# Antibody changes against an Ssb-like OB fold

The target is an Ssb-like protein with an OB fold, a small β-barrel common in proteins that bind single-stranded DNA.

Target sequence: MQISELKPAMNEVKLTAKIVELKEPREVMTKFGTATTLIEATLEDESGTIKLTLWGKQAEGLEEGSEVEINGGFTKEFRDELQLGLGKKGSIKAV

Starting antibody Fv: VH: EVQLVQSGAEVKKPGESLKISCKGSGYTGTKIYDGWVRQMPGKGLEWMGIINFDDSDTYYSPSFQGQVTISADKSITTAYLQWSSLKASDTAMYYCARKEYEKGKLIQNLWGQGTLVTVSS VL: DIVMTQTPLSSPVTLGQPASISCRSSQSVERIFGLDFLSWLQQRPGQPPRLLIYEADNRASGVPDRFSGSGAGTDFTLKISRVEAEDVGVYYCMQSTLGPVTFGGGTKVEIK

Modelled complex:
């Protein structure tokens, strides 16, 4: 499917797109000792762009400029912006 | 498998002080957080607070703020829980729980065996 | 404080059958988009707690795959696909998104 077809609260999203921005990993830490690694990306296809949020090892091996296939994605509005994430069984891989 | 080793059971009287310990094996240059959890007899778990070994910054649950002191000695990878004046209501099992992170990735999550503290006249 | 409500309080289960434990928070435990600092702990009789699930759905090292976590925001579930004798104990959900860290009241799993 294309990025422009995405709506809030979708599950099992499958799409192919290019990573046009891949921000450096950053630590998300609470002051009570809970942390993870956040990786933010922007995907682009012919129809538009969407932000992709990845956590921990979901982003391993990804490079800016790569064509990637998303399987098992989900969508949600976050701070008034539609965004894409990976579900528990979701994957992202270079094609 | 590495475990946290807590100091042994304590039998105390009201008004006495106490410091119990939680020692891990070796500091490896990761970020270490040590939290303390109370379990009163037959009850659930209560989070007491946490210490960051790197800067000794502490954060207490409001229910325990001012009631206990959490501290650490990172040279021996040991955390402490301390009372200046015990009450009978402090009778409980006390667990330490330790998390180790490398660049935001959880690499260790450990629980101590518990320290039973009994406070009675 | 975020109140964590577990149901059921007691879950007697026939050996080899599934168990399901619900945990609801009084407000969202989502830290950032797609990330919930929600954990599940197991406490066997006479033992300290141990971590089963972190970040809502990640199994901790050494945890059998019959344990799985799901959910987001305010509603979370721990499932045991086939209960074994060693699964007897009390299970707690724990949120660590907002201070103070809070636990659910516990769910006792036992063999009937």
């Amino acid at each position: 499917m294309q990025i422009s077809e995405l709506k809030p609260a979708m599950n099992e999203v499958k799409l192919t797109a290019k990573i046009v921005e891949l921000k450096e990993p950053r630590e998300v830490m609470t002051k009570f000792g809970t942390a993870t690694t956040l990786i933010e990306a922007t995907l682009e296809d012919e129809s538009g762009t969407i932000k992709l949020t990845l956590w921990g090892k979901q982003a391993e091996g990804l490079e800016e400029g790569s064509e990637v296939e998303i399987n098992g994605g989900f969508t949600k509005e976050f701070r008034d912006e539609l965004q894409l994430g990976l579900g528990k069984k979701g994957s992202i891989k270079a094609v | 498998e590495v475990q946290l080793v807590q100091s042994g059971a304590e039998v105390k009287k009201p008004g006495e002080s106490l410091k119990i310990s939680c020692k891990g094996s070796g500091y490896t240059g990761t970020k270490i957080y040590d939290g303390w959890v109370r379990q009163m007899p037959g009850k659930g778990l209560e989070w007491m607070g946490i210490i960051n070994f790197d800067d000794s910054d502490t954060y207490y649950s409001p229910s325990f703020q001012g009631q206990v002191t959490i501290s650490a000695d990172k040279s021996i990878t040991t955390a402490y829980l301390q009372w200046s004046s015990l009450k009978a209501s402090d009778t409980a099992m006390y667990y330490c729980a330790r998390k180790e992170y490398e660049k935001g990735k959880l690499i260790q999550n450990l629980w101590g065996q518990g320290t039973l503290v009994t406070v009675s006249s | 404080d975020i109140v964590m409500t577990q149901t059921p309080l007691s879950s007697p289960v026939t050996l080899g059958q599934p168990a399901s434990i619900s945990c609801r928070s009084s407000q969202s435990v989502e830290r950032i988009f797609g990330l919930d600092f929600l954990s599940w702990l197991q406490q066997r009789p006479g033992q300290p707690p141990r971590l089963l699930i972190y970040e809502a759905d990640n199994r901790a090292s050494g945890v059998p795959d019959r344990f799985s976590g799901s959910g987001a925001g305010t509603d979370f579930t721990l499932k045991i696909s086939r209960v074994e004798a060693e699964d007897v104990g009390v299970y707690y959900c724990m949120q660590s998104t907002l201070g103070p860290v809070t636990f659910g009241g516990g769910t006792k799993v036992e063999i009937k």

The site includes two strands spanning E27 to T37, joined by a loop at K31 and F32, and a neighbouring surface bearing W55, F74, K76 and K88. Target residues have no prefix, while H: and L: mark the antibody's heavy and light chains, each numbered sequentially.

All structures and binding effects here are computed, not measured. Each design is made from and compared with the baseline, the best design so far.

## Design 1: H:Y101V/L:F37V

May I ask whether H:Y101V/L:F37V is bad news for binding?

Result: Yes, predicted binding falls. In CDR-H3, H:Y101 hydrogen-bonds to the backbone of G33 and A35, while L:F37 in CDR-L1 lies against T30 and T34 to T36. Valine offers neither ring nor hydroxyl, so either change could be responsible.

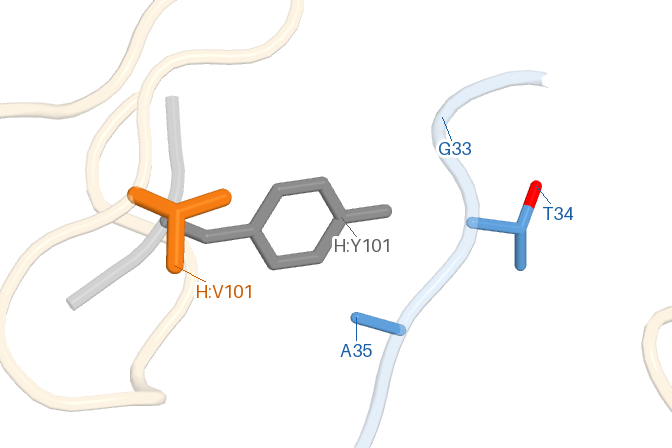
H:Y101V overlaid on the baseline pose near G33, T34 and A35, with the old side chain gray, the new one orange and target residues blue. Only one of the repeated predictions is pictured each time, with dashes for its possible hydrogen bonds; the text follows the consensus of the predictions, so the two can differ.

## Design 2: H:Y33D

I'm considering ordering H:Y33D. Does it bind better or worse than the baseline?

Result: Neither; the prediction is about the same, and the baseline stays. H:Y33 in CDR-H1 rests against M29 and G33. The aspartate cannot be placed reliably, so contacts do not explain this tolerance.

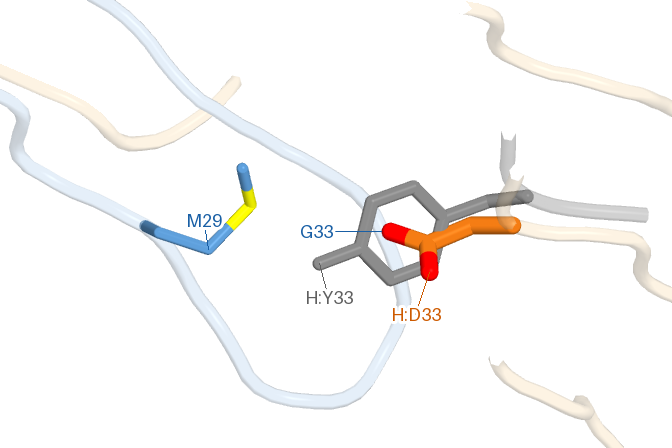
H:Y33D overlaid on the baseline pose beside M29 and G33.

## Design 3: L:S96V/L:T97Y

Does L:S96V/L:T97Y weaken binding?

Result: Yes, it is predicted to. In CDR-L3, L:S96 touches F32 and hydrogen-bonds to T34, while L:T97 grazes T30 and F32. Valine removes the bonding hydroxyl, and tyrosine may crowd the target's loop.

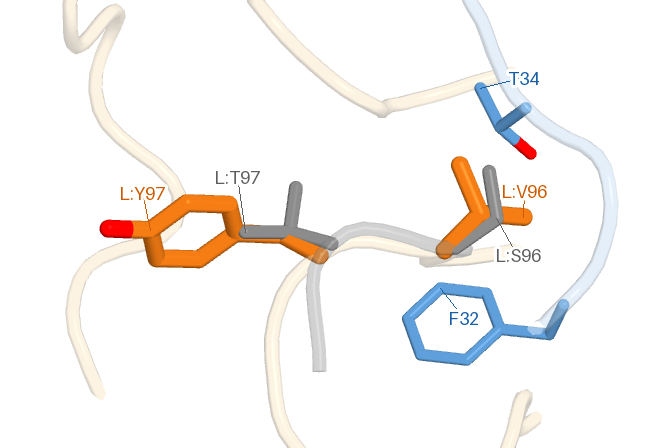
L:S96V/L:T97Y overlaid on the baseline pose beside F32 and T34.

## Design 4: H:G104L/L:L35V

How does H:G104L/L:L35V look for binding?

Result: Poor; modelled binding deteriorates. The H:G104 backbone in CDR-H3 hydrogen-bonds to E27 and T36, perhaps in a shape leucine adopts poorly. L:L35 in CDR-L1 meets T36 and W55, which the shorter valine may not reach.

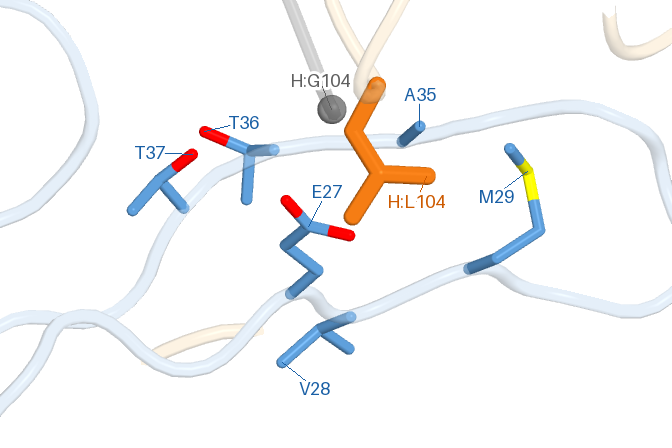
H:G104L near E27, M29, T36 and T37.

## Design 5: H:Y101Q/L:F33Y

Could you tell me whether H:Y101Q/L:F33Y is bad news for binding?

Result: Yes, weaker binding is expected. Glutamine can hydrogen-bond but lacks the ring that H:Y101 lays along G33 to A35. L:F33 in CDR-L1 nestles against T53, F74 and K76, where an added hydroxyl might fit badly.

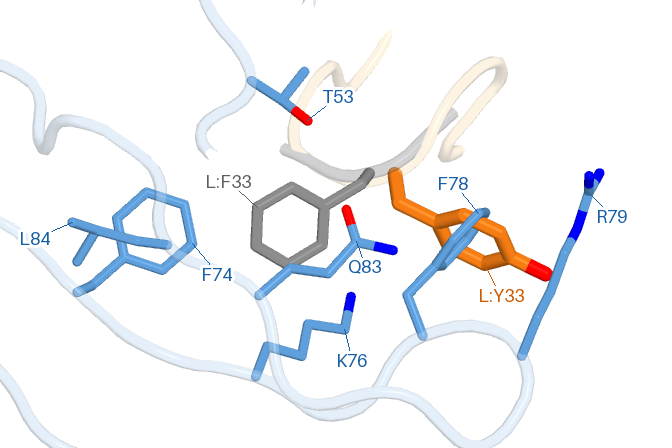
L:F33Y overlaid on the baseline pose near T53, F74 and K76.

## Design 6: L:I32P/L:D57S

Before I order L:I32P/L:D57S, does it bind better or worse than the baseline?

Result: Worse; computed binding drops. L:I32 in CDR-L1 contacts V28, and L:D57 in CDR-L2 contacts K88. Proline may distort its loop, while serine removes a negative charge beside the lysine. The two effects cannot be separated.

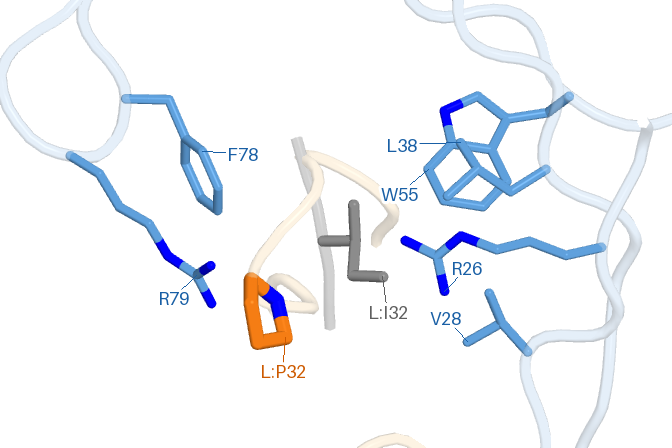
L:I32P overlaid on the baseline pose near V28 and W55.

## Design 7: H:Y101T/L:S96D

Does H:Y101T/L:S96D weaken binding?

Result: Yes, according to the prediction. Both original residues touch T34. Threonine is probably too short for tyrosine's bonds to the target backbone, and aspartate may bury a charge where serine bonded to T34.

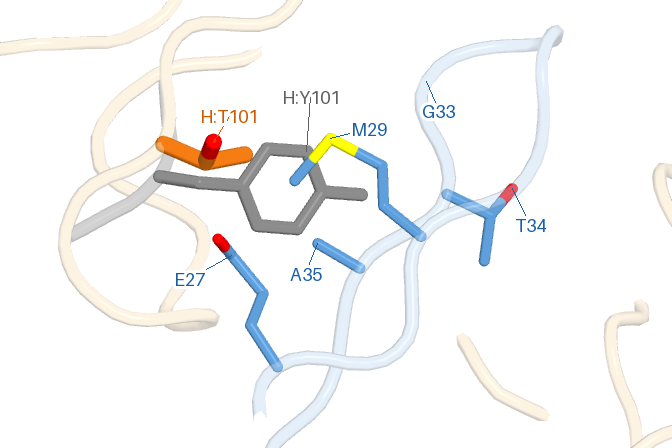
H:Y101T near G33, T34 and A35.

## Design 8: L:L35F/L:S96H

How does L:L35F/L:S96H look for binding?

Result: Poor, with predicted binding reduced. L:L35 sits against T36 and W55, and L:S96 against F32 and T34. Both gain rings that may not fit, though the new geometry is uncertain.

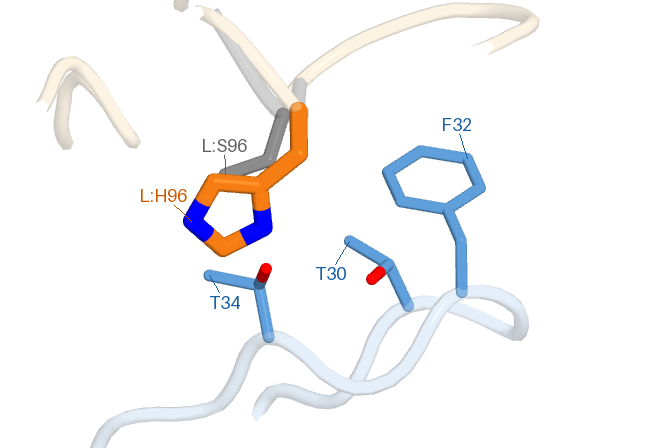
L:S96H overlaid on the baseline pose near T30, F32 and T34.

## Design 9: H:K105E/L:D57G

If you don't mind my asking, is H:K105E/L:D57G bad news for binding?

Result: No, it is good news: predicted binding improves, and both changes enter the baseline. H:E105 in CDR-H3 only brushes T37, as the lysine did, and L:G57 gives up the K88 contact. Elsewhere, H:K99 gains a hydrogen bond to the G33 backbone. The charge reversal may suit this lysine-rich site, or glycine may let the loops settle, but neither is tested alone.

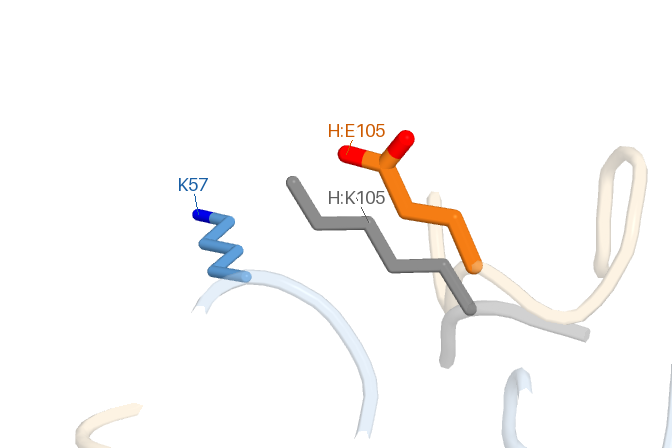
H:K105E shown with the target's K57.

## Design 10: L:T97I

I'm weighing an order for L:T97I. Does it bind better or worse than the baseline?

Result: Far worse; predicted binding drops sharply. L:T97 only skims F32, which hardly explains such a loss. Its hydroxyl, absent in isoleucine, may help shape CDR-L3.

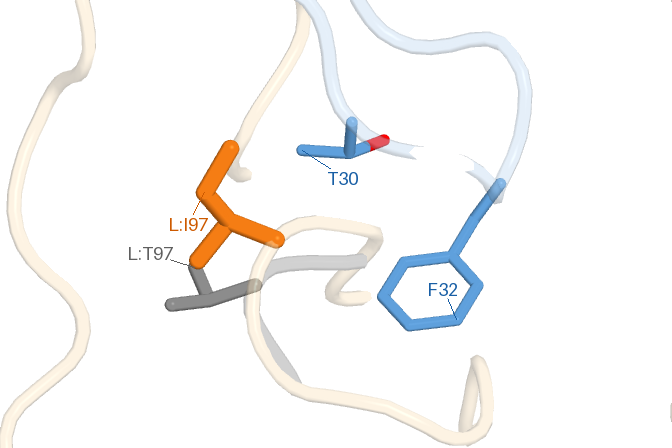
L:T97I overlaid on the baseline pose beside T30 and F32.

## Design 11: L:D36W

Does L:D36W weaken binding?

Result: Yes, modelled binding weakens. L:D36 in CDR-L1 makes only glancing contact with K88, but their opposite charges probably attract. Tryptophan removes the charge and adds considerable bulk.

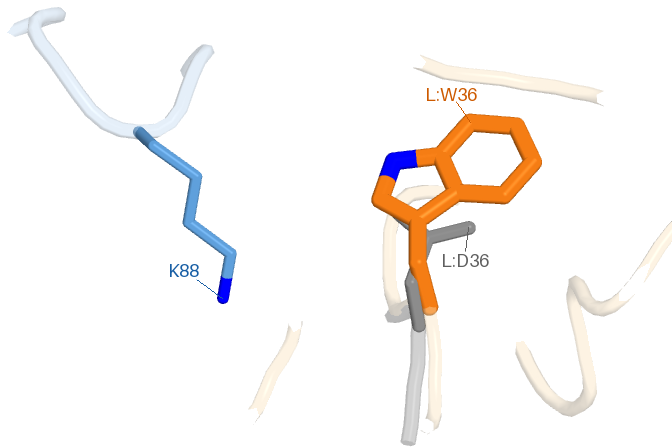
L:D36W shown with K88.

## Design 12: H:Y33I

How does H:Y33I look for binding?

Result: Very poor; computed binding deteriorates greatly. The ring against M29 and G33 is lost, yet aspartate was tolerated on the earlier baseline, so ring loss alone is an inadequate explanation. Isoleucine's branched, nonpolar shape may fit badly here.

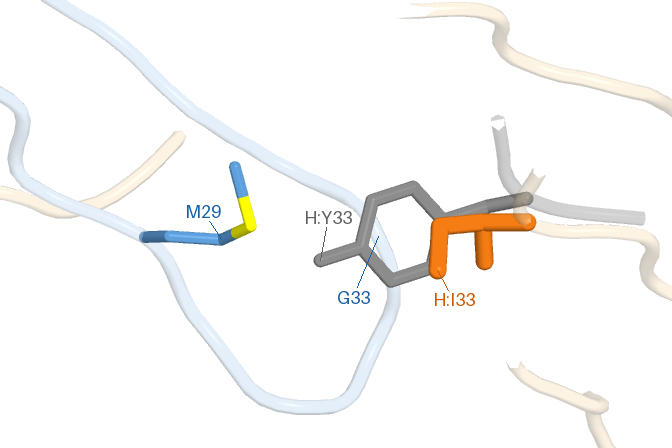
H:Y33I overlaid on the baseline pose beside M29 and G33.

## Design 13: L:L98H

May I ask whether L:L98H is bad news for binding?

Result: No, predicted binding improves, and the change joins the baseline. Leucine and histidine both just graze F32, so contacts do not explain the gain. A more polar residue may suit this edge of CDR-L3.

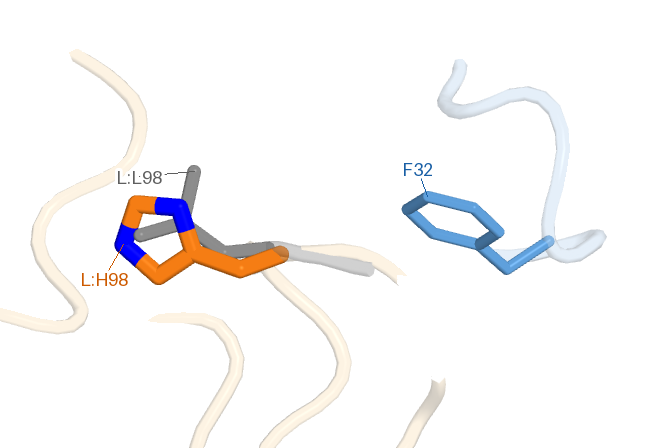
L:L98H shown with F32.

## Design 14: L:A56V/L:H98L

If I order L:A56V/L:H98L, should it bind better or worse than the baseline?

Result: Worse; expected binding drops. In CDR-L2, L:V56 contacts K88 as alanine did, and L:L98 remains at the fringe of F32. Undoing the favorable histidine change probably contributes, while valine's own effect is unknown.

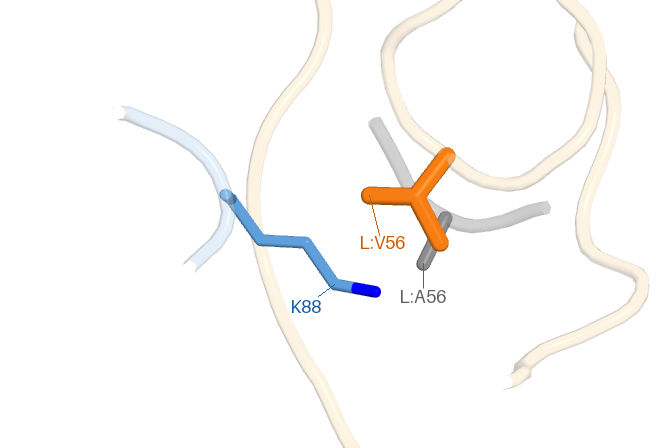
L:A56V beside K88.

## Design 15: H:Y59R/H:Y101W

Does H:Y59R/H:Y101W weaken binding?

Result: Yes, a large loss is predicted. H:Y59 in CDR-H2 leans on K31 and F32, so arginine would bring like charges together. Tryptophan is larger than H:Y101 and lacks its hydroxyl, possibly disrupting the bonds to G33 and A35. This design alone cannot separate the causes.

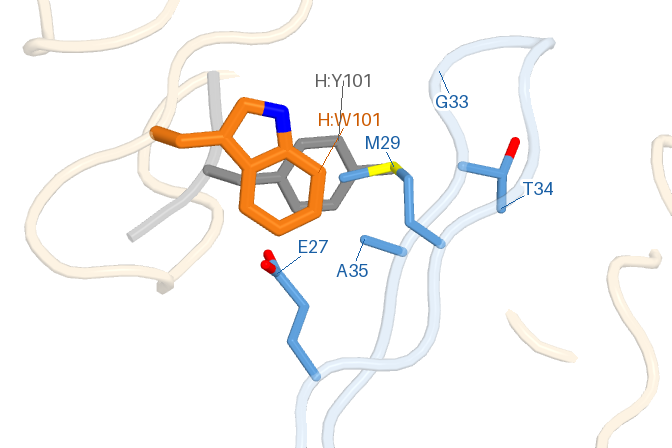
H:Y101W overlaid on the baseline pose near G33, T34 and A35.

## Design 16: H:Y33Q/H:Y101N

How does H:Y33Q/H:Y101N look for binding?

Result: Very poor; modelled binding falls steeply. Together the tyrosines cover M29 and G33 to A35. The smaller amides probably cannot reproduce both that packing and the bonds to the target backbone.

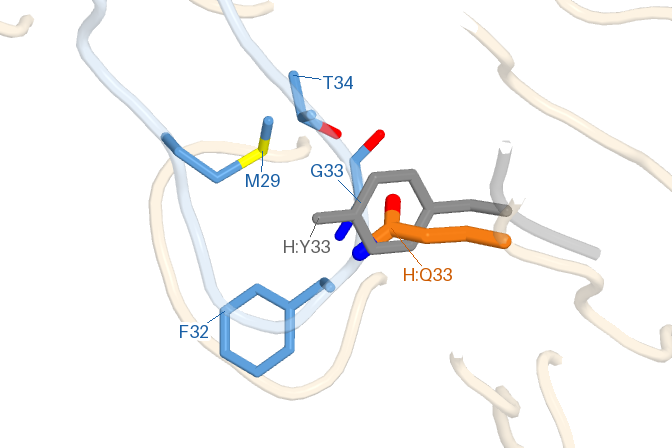
H:Y33Q overlaid on the baseline pose near M29, F32, G33 and T34.

## Design 17: H:Y59R/L:I32A

Would you mind telling me whether H:Y59R/L:I32A is bad news for binding?

Result: No, stronger binding is predicted, and this becomes the baseline. H:R59 still lies against K31 and F32, despite sharing the lysine's charge. L:I32 touched V28 and W55 in the preceding baseline, and alanine keeps only W55. These contacts do not explain the gain, and neither change can be credited alone. Since arginine is accommodated here, H:Y101W is the likelier cause of the loss in design 15.

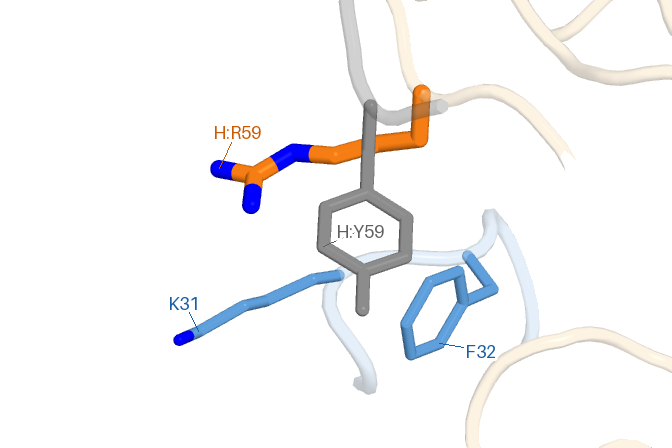
H:Y59R beside K31 and F32.

## The resulting antibody

Design 17 is the best overall, carrying H:Y59R/H:K105E/L:I32A/L:D57G/L:L98H. Its predicted binding is far better than the start's, and its interface is modelled with moderate confidence.

Final sequence: VH: EVQLVQSGAEVKKPGESLKISCKGSGYTGTKIYDGWVRQMPGKGLEWMGIINFDDSDTRYSPSFQGQVTISADKSITTAYLQWSSLKASDTAMYYCARKEYEKGELIQNLWGQGTLVTVSS VL: DIVMTQTPLSSPVTLGQPASISCRSSQSVERAFGLDFLSWLQQRPGQPPRLLIYEAGNRASGVPDRFSGSGAGTDFTLKISRVEAEDVGVYYCMQSTHGPVTFGGGTKVEIK

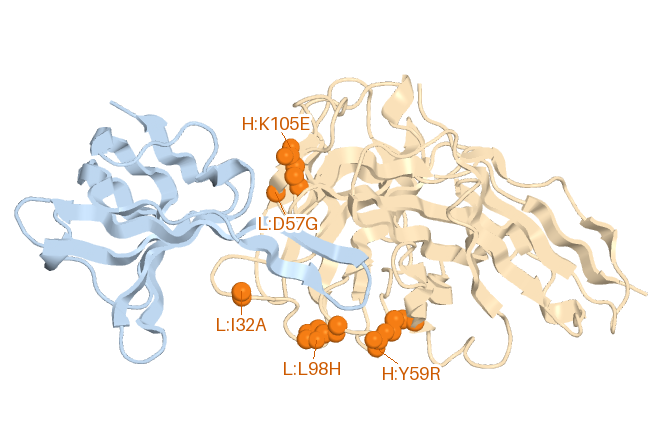
The whole final complex, with the target pale blue, the antibody pale orange and side chains that differ from the start as orange spheres.

## What this target wants

The predictions favor hydrogen bonds along the target's G33 to T37 stretch: from the side chains of H:K99, H:Y101, L:E55 and a small L:S96, and from the backbone of H:K103. The backbone of H:G104 adds one to E27. Every design replacing H:Y101 or L:S96 fares worse, although each also carries a second change.

Around these bonds, the models favor aromatic and aliphatic packing: H:W47 and H:I50 on F32, L:F37 on T30 and T34 to T36, L:L35 on W55, and L:F33 around F74. They also favor an acidic L:D36, which forms a salt bridge with K88 in the final model.

At the margins, the predictions prefer L:H98 to leucine, and support H:K105E/L:D57G and H:Y59R/L:I32A as pairs. They argue most directly against H:Y33I, L:T97I and L:D36W. The last two warn that a polar residue with little target contact is not necessarily free to become hydrophobic.